The starting design is an antibody Fv set against a KTSC domain-containing protein from Bacteroidota. Every structure and binding outcome here is a computational prediction, and none comes from an assay.

Target: MIKHLHIIFFLFLAACNSGGSNPENADRISCGHIPENFSSYHEAISVIEKSDFKYSDDVNTTRSSWIRGARFYSCSGNEGYFIIETDNGIYIHKNMPVHVWNAFKTADSFGRFYNAYIKNNYQLLLN

Starting design, numbered sequentially along each chain: VH: QVQLVESGPGLVQPSQSLSITCTVSGFSLTENSIHWVRQSPGKGLEWLGVIMGDDVTDYNAAFISRLSITKDNSKSQVFFKMNSLQPNDTAVYYCDRFRRKDGIIRYWGQGTLVTVSA VL: DVLMTQSPLSLPVSLGDQASISCRSSQTLDYSILRFYLEWYLQKPGQSPKLLIYKVSNRFYGVPDRFSGSGSGTDFTLKISRVEAEDLGVYYCFQRFFGSNTFGGGTKLEIK

The two are predicted to dock like this:
Amino acid sequence: MIKHLHIIFFLFLAACNSGGSNPENADRISCGHIPENFSSYHEAISVIEKSDFKYSDDVNTTRSSWIRGARFYSCSGNEGYFIIETDNGIYIHKNMPVHVWNAFKTADSFGRFYNAYIKNNYQLLLN
Amino acid sequence: QVQLVESGPGLVQPSQSLSITCTVSGFSLTENSIHWVRQSPGKGLEWLGVIMGDDVTDYNAAFISRLSITKDNSKSQVFFKMNSLQPNDTAVYYCDRFRRKDGIIRYWGQGTLVTVSA
Amino acid sequence: DVLMTQSPLSLPVSLGDQASISCRSSQTLDYSILRFYLEWYLQKPGQSPKLLIYKVSNRFYGVPDRFSGSGSGTDFTLKISRVEAEDLGVYYCFQRFFGSNTFGGGTKLEIK
């Protein structure tokens, strides 16, 4: 389960295979060129999944009753985008501190931690 | 063997609160989400909200100001409460079991009709 | 919110006909993760909805192989290769994303 989510997510980014001057990488979005604003959450997730981040991480969610994937993407290493897949939908957050991500990874319940500390914070606001 | 049964008041007066109990059997509420959906002639099927195995809730934005979902795992019961009913809240209300781990489980109750009289 | 628009509203058929029902979303569902949340349901008279198809094209347990789902982007289709009497009822598409859990308006499959 976890490896399939991890592989699927990063196989789509295999064309973003770090940073050659290779022509097939010409359409990848680098950290300096990620848009600040989005018109929809669908667009935001699509753009973030196509982008080259300096830091990316995920966590095994098999112990959760409803969280099915969680990933963190950062250019700075200090804050970043958080994408969480649930039985009920996919959510994206912006400017989440890395220390919140690290606490989430070790939480007793991913769902309760998300609800208490993330859900109403780090909002990605649409234009 | 898996069963969800909604028990509601049938008739509700305008501006009053609606309470429906979903009683489940054959599975654990700590490992399954319970969703609430209603069906009306004017609006068809509408998703209302969910309570997860770990008690986290999420609500349709149109209903969040007047809807509360809670549960008692030991009694295998989920409680739906909606305030300030209007005639256009007349609908069949369903609870349904959902889980998407190692496949998909989707099982609806039979529904309960709630009529909001004038 | 993501709006789901179904067509036709009513689809009269003879038994044994092929049937095709369309569902269009107001936003693309072409992200690999998002496709897992596109579903089809059948509601027979007097019954609650029953899951037929999940993840766009996967038949739920016990669903006959005459049902197939397809599509990408904003356009999704449910096909029934040979309609049987038990297939009559109202078909709904459904998507879940960002708390935007929306059903289509329904397509009634009925006898001519």
């Amino acid at each position: 389960m976890i490896k399939h989510l991890h592989i699927i997510f990063f196989l789509f980014l295999a064309a973003c295979n770090s940073g050659g001057s290779n022509p097939e990488n010409a359409d990848r979005i680098s950290c300096g060129h990620i848009p600040e604003n989005f018109s929809s959450y669908h667009e935001a997730i699509s753009v973030i999944e196509k982008s080259d981040f300096k830091y990316s991480d995920d966590v095994n969610t098999t112990r959760s009753s409803w969280i099915r994937g969680a990933r963190f993407y950062s250019c700075s290493g200090n804050e970043g985008y958080f994408i969480i897949e649930t039985d009920n939908g996919i959510y994206i957050h912006k400017n989440m501190p890395v220390h919140v991500w690290n606490a989430f990874k070790t939480a007793d319940s991913f769902g309760r931690f998300y609800n208490a500390y993330i859900k109403n914070n780090y909002q990605l606001l649409l234009n | 063997q898996v069963q969800l049964v909604e028990s509601g008041p049938g008739l509700v007066q305008p501006s009053q609160s609606l309470s429906i109990t979903c009683t489940v059997s054959g599975f654990s509420l700590t490992e399954n989400s319970i969703h609430w959906v209603r069906q009306s002639p004017g609006k068809g099927l509408e998703w209302l909200g969910v309570i997860m195995g770990d008690d986290v809730t999420d609500y349709n934005a149109a209903f969040i100001s007047r809807l509360s979902i809670t549960k008692d795992n030991s009694k295998s019961q989920v409680f739906f409460k909606m305030n300030s009913l209007q005639p256009n809240d007349t609908a069949v209300y369903y609870c349904d079991r959902f889980r998407r781990k190692d496949g998909i489980i989707r099982y609806w109750g039979q529904g309960t009709l709630v009529t909001v009289s004038a | 919110d993501v709006l789901m628009t179904q067509s036709p509203l009513s689809l009269p058929v003879s038994l044994g006909d092929q049937a095709s029902i369309s569902c269009r979303s107001s936003q693309t569902l072409d992200y690999s993760i998002l496709r897992f949340y596109l579903e089809w349901y059948l509601q027979k008279p007097g019954q609650s909805p029953k899951l037929l198809i999940y993840k766009v094209s996967n038949r739920f347990y016990g669903v006959p192989d005459r049902f197939s789902g397809s599509g990408s982007g904003t356009d999704f289709t449910l096909k029934i290769s040979r309609v049987e009497a038990e297939d009559l009822g109202v078909y709904y598409c459904f998507q879940r994303f960002f708390g935007s859990n929306t059903f289509g308006g329904g397509t009634k499959l009925e006898i001519k």

Heavy-chain M52, D54 and V56 in CDR-H2 gather around target W66, while CDR-H3 meets target R68 and D87. CDR-L1 lies along target H42, E85 and I90, and light-chain F97 and F98 in CDR-L3 cover target I45 and I90. Each variant is compared with the parent sequence, the best design so far.

It would seem that heavy-chain D58V+R100K with light-chain S32R+I33N leaves predicted affinity lower. Heavy-chain V58 cannot keep the aspartate's hydrogen bond to target Y91, and heavy-chain position 100 loses its backbone hydrogen bonds to target R68 and D87. Light-chain N33 gives up the isoleucine's packing against target E85 and I90. Together these losses probably outweigh a new salt bridge from light-chain R32 to target E49.

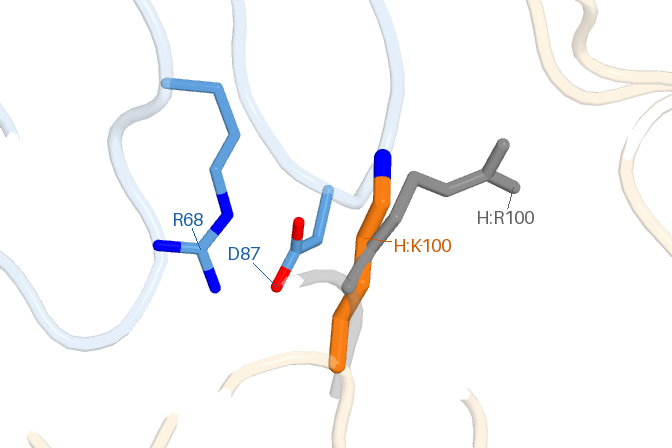
Heavy-chain R100K near target R68 and D87, with the old side chain gray, the new one orange and target residues blue. These views use one predicted model apiece and draw its polar contacts as dashes; the text counts only contacts that most of the models share.

With light-chain R96N+G99P in place, the binder is predicted to outbind the parent sequence. Light-chain P99 lays its ring against target Y91, replacing the glycine's backbone hydrogen bond, and may also stiffen the loop. Light-chain position 96 only grazes the target before and after, while heavy-chain S33 and H35 gain hydrogen bonds to target D87. Neither change can be credited alone, and both are carried forward.

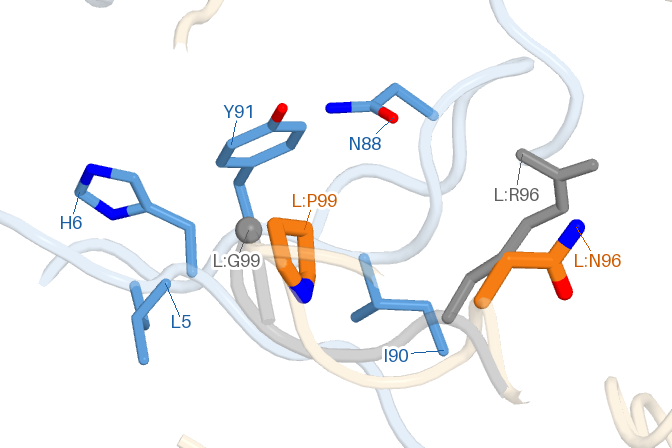
Light-chain R96N+G99P near target N88, I90 and Y91, with the old binder laid onto the new pose.

The binding outlook for light-chain N96H is likely neutral in the model. The histidine only brushes target N88 and G89, much as the asparagine brushes G89, so its ring apparently finds little to do. Heavy-chain D54 recovers a hydrogen bond to target S109 without evident benefit. The parent sequence stays.

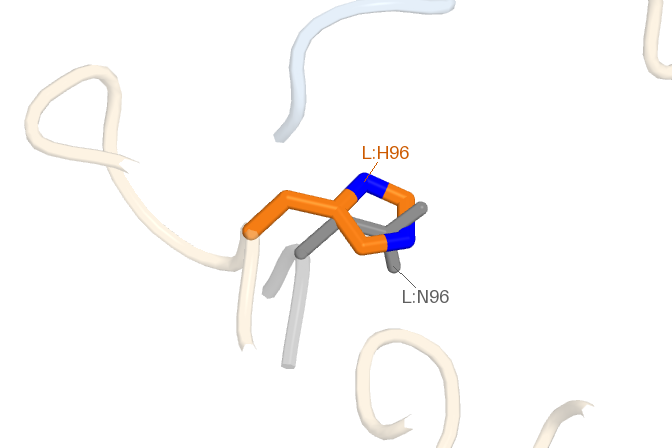
Light-chain N96H, with no target residue close enough to draw.

Heavy-chain T30H+D58Q with light-chain T28Q+Y31F would seem to lower computed affinity. Lacking the tyrosine hydroxyl, light-chain F31 rests against target H42, I45, S46 and E49 but no longer hydrogen-bonds to H42. Heavy-chain Q58 loses hydrogen bonds to target N88 and Y91, and heavy-chain H30 loses a backbone bond to target S65. Light-chain Q28 still leans on target H42. The lost polar contacts are a plausible cause, though the pose also shifts.

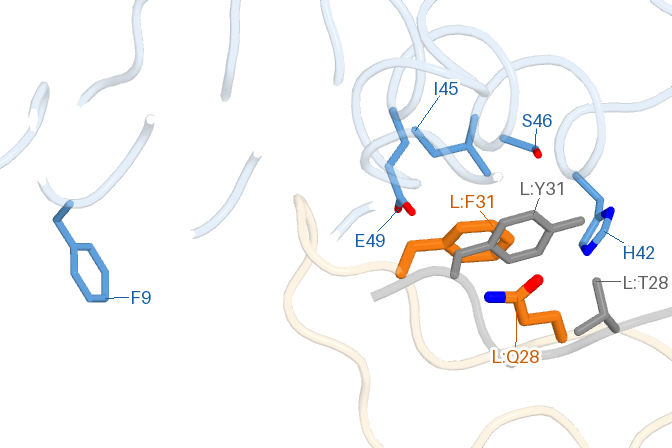
Light-chain T28Q+Y31F beside target H42, I45, S46 and E49.

With heavy-chain M52F and light-chain I33R+L34G+S100P, the modelled binder appears to outbind the parent sequence. Light-chain R33 forms a salt bridge with target E49 where the isoleucine had no stable contact, although it also nears the positive target R71. Heavy-chain F52 keeps the methionine's packing with target W66 and N88, gives up D87, and offers an aromatic face that may suit the tryptophan. Light-chain G34 and P100 make no lasting contact but could reshape their loops. The pose shifts, and all four changes are kept, their separate contributions unknown.

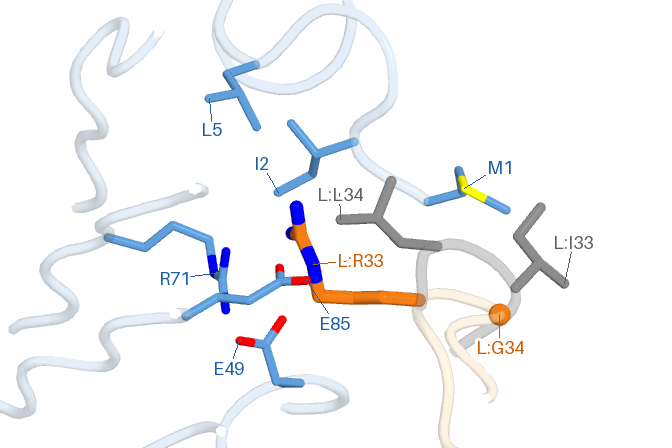
Light-chain I33R+L34G near target E49, R71 and E85, with the old binder laid onto the new pose.

For light-chain F36T, the predicted binding outlook is likely positive. Neither side chain holds the target, so the effect is presumably indirect, through the shape of CDR-L1. Light-chain Y31 gains hydrogen bonds to target R71 and E85, while light-chain Y37 loses its bond to that glutamate. The threonine joins the parent sequence.

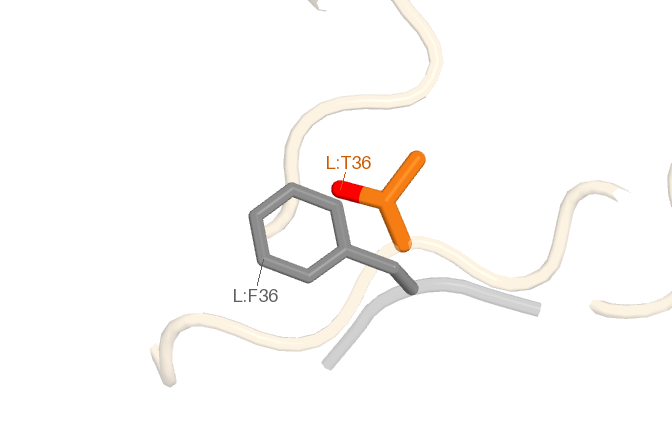
Light-chain F36T, with no target residue near enough to show.

It would seem that heavy-chain D54N leaves predicted affinity far lower. The asparagine still hydrogen-bonds to target W66 and sits against W66 and R112, but the bond to target S109 disappears. That bond has come and gone before without tracking the outcome, so the loss of negative charge beside target R112 may matter more.

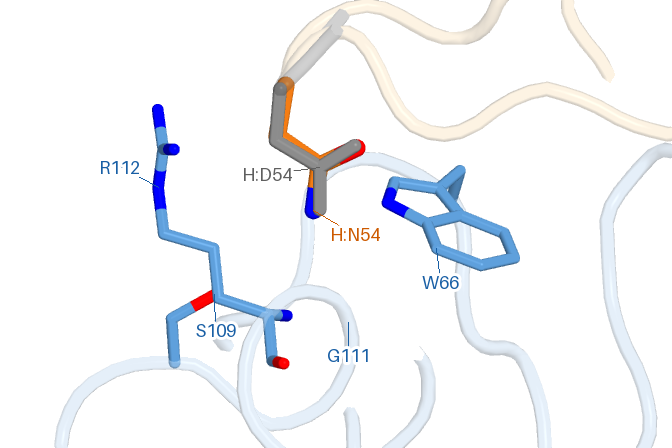
Heavy-chain D54N among target W66, S109, G111 and R112, with the old binder laid onto the new pose.

Carrying heavy-chain F52I and light-chain Y31S, the binder is expected to fall far short of the parent sequence. Light-chain Y31 packs against target I45, E85 and I90 and hydrogen-bonds to R71 and E85, and the short serine keeps none of this. Heavy-chain I52 retains target W66 but lets go of N88. Removing the tyrosine looks like the larger loss, though this variant does not isolate it.

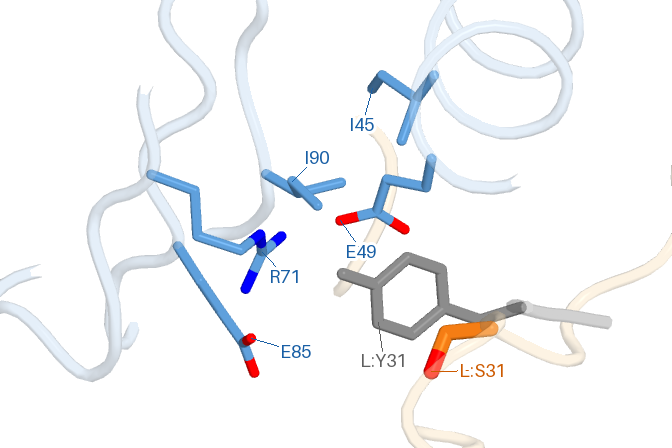
Light-chain Y31S with target I45, E49, R71, E85 and I90.

The computed binding outlook for light-chain N96H+F97Q is likely negative. Light-chain Q97 preserves the backbone-to-backbone hydrogen bond with target I90 but loses the ring's packing against target E85, G89 and I90. Light-chain H96 remains marginal and was neutral in an earlier parent sequence, which points tentatively to the missing phenylalanine.

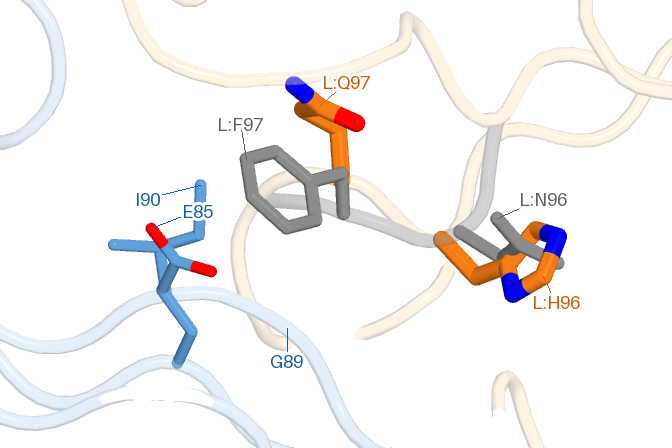
Light-chain N96H+F97Q beside target E85, G89 and I90.

Heavy-chain I104Y with light-chain N96H would seem to reduce predicted affinity. Heavy-chain position 104 has no stable target contact with either side chain, and light-chain position 96 still just skims target N88 and G89. These local contacts do not explain the result, although light-chain Y31 loses its hydrogen bond to target E85.

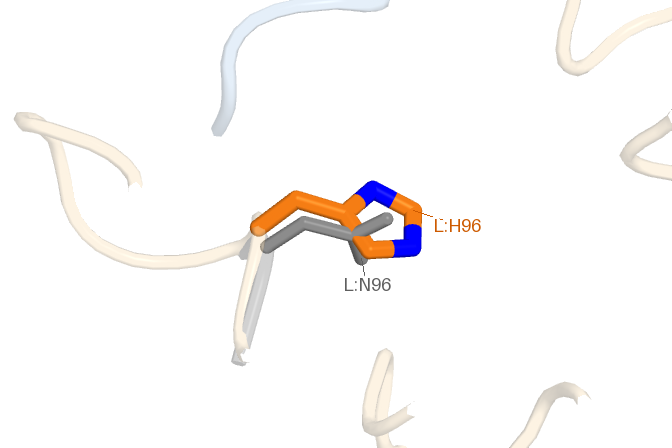
Light-chain N96H, with no target residue within drawing distance.

With heavy-chain F52Y+V56P in place, the modelled binder appears to underperform the parent sequence. Heavy-chain Y52 stays against target W66 but loses N88, as isoleucine did there. Heavy-chain P56 keeps the valine's contacts with target W66, R112 and N115 and adds G111. The extra hydroxyl may fit poorly, or proline may strain the loop.

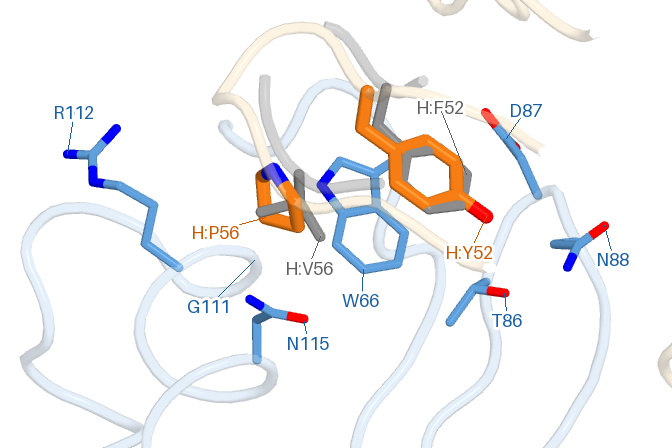
Heavy-chain F52Y+V56P near target W66, N88, G111, R112 and N115.

For light-chain N58D, the predicted binding outlook is likely negative. This CDR-L2 position makes no lasting target contact before or after, so no direct interaction accounts for the decline. Elsewhere, light-chain Y31 and F97 lose packing against target E85 and G89, respectively.

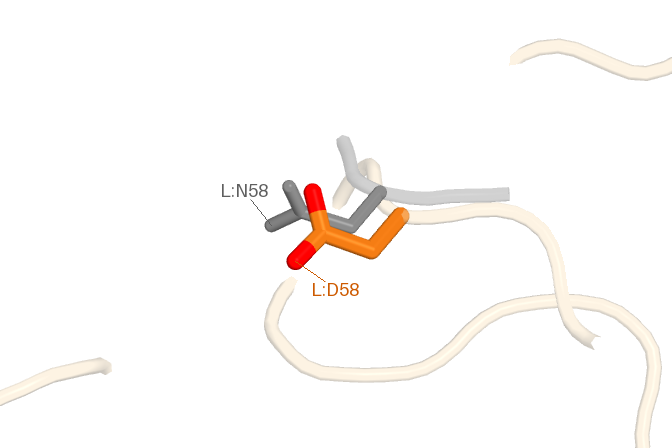
Light-chain N58D, with no target residue close enough to appear.

It would seem that heavy-chain I105Y leaves computed affinity about where it was. Neither residue engages the target steadily, which may be why the larger ring is tolerated. The change is not kept.

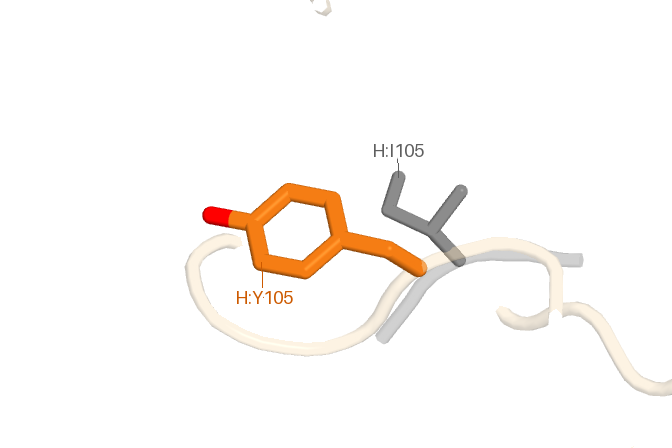
Heavy-chain I105Y, with no target residue near enough to draw.

With heavy-chain S33N+D54E and light-chain F97L+P99F, the binder is predicted to underperform the parent sequence by a wide margin. Heavy-chain N33 gains hydrogen bonds to target S65 and D87. Heavy-chain E54 keeps the charge and adds bonds to target S64, S65 and R112, but stops packing against W66 and R112. Light-chain L97 holds only target I90, and light-chain F99 leaves target G89 and Y91 for N88. The added hydrogen bonds apparently cannot make up for the lost fit, though no single change can be blamed.

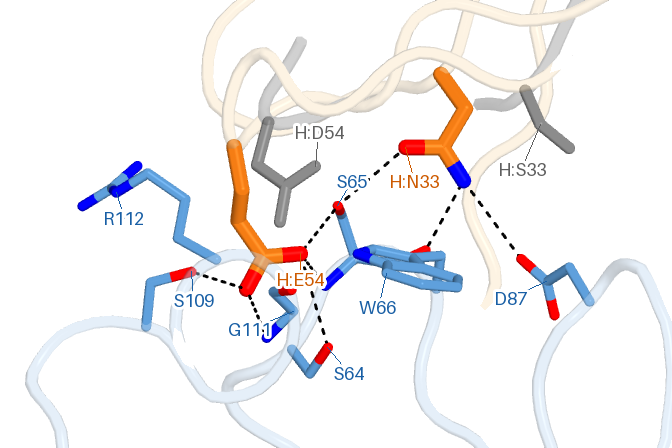
Heavy-chain S33N+D54E among target S64, S65, W66, D87, S109 and R112.

The best design overall carries heavy-chain M52F and light-chain I33R+L34G+F36T+R96N+G99P+S100P. It is predicted to bind far better than the starting design, with a confidently modelled interface.

Its sequence: VH: QVQLVESGPGLVQPSQSLSITCTVSGFSLTENSIHWVRQSPGKGLEWLGVIFGDDVTDYNAAFISRLSITKDNSKSQVFFKMNSLQPNDTAVYYCDRFRRKDGIIRYWGQGTLVTVSA VL: DVLMTQSPLSLPVSLGDQASISCRSSQTLDYSRGRTYLEWYLQKPGQSPKLLIYKVSNRFYGVPDRFSGSGSGTDFTLKISRVEAEDLGVYYCFQNFFPPNTFGGGTKLEIK

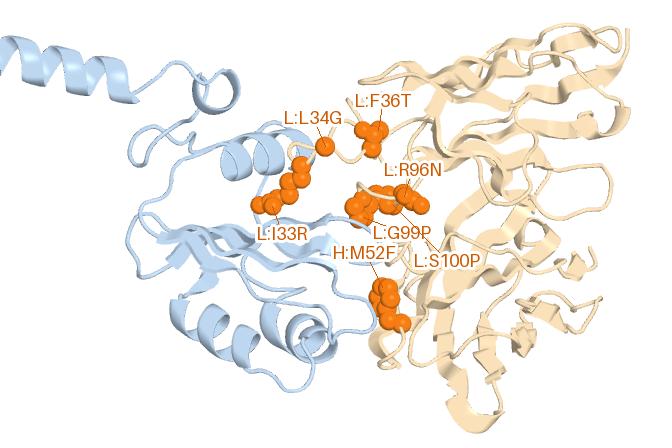
The whole final complex, with the target pale blue, the binder pale orange and side chains that differ from the start as orange spheres.

Around target W66, N88 and R112, the predictions favor a closely fitted CDR-H2 with heavy-chain F52, D54 and V56. The short, negative aspartate has the clearest support, since replacing it alone sharply lowers predicted affinity. Across target I45, E85 and I90, they favor aromatic rings at light-chain Y31 and F97, with the tyrosine also supplying hydrogen bonds. Light-chain R33 offers a positive charge to target E49, and light-chain P99 a compact ring to target Y91, though both arrived alongside other changes. Away from direct contact, threonine is preferred to phenylalanine at light-chain position 36.

The predictions argue against neutralizing heavy-chain D54 or placing aspartate at light-chain position 58. Less directly, they disfavor small or polar replacements for the contacting aromatic rings, and extra hydrogen bonds gained at the cost of close packing.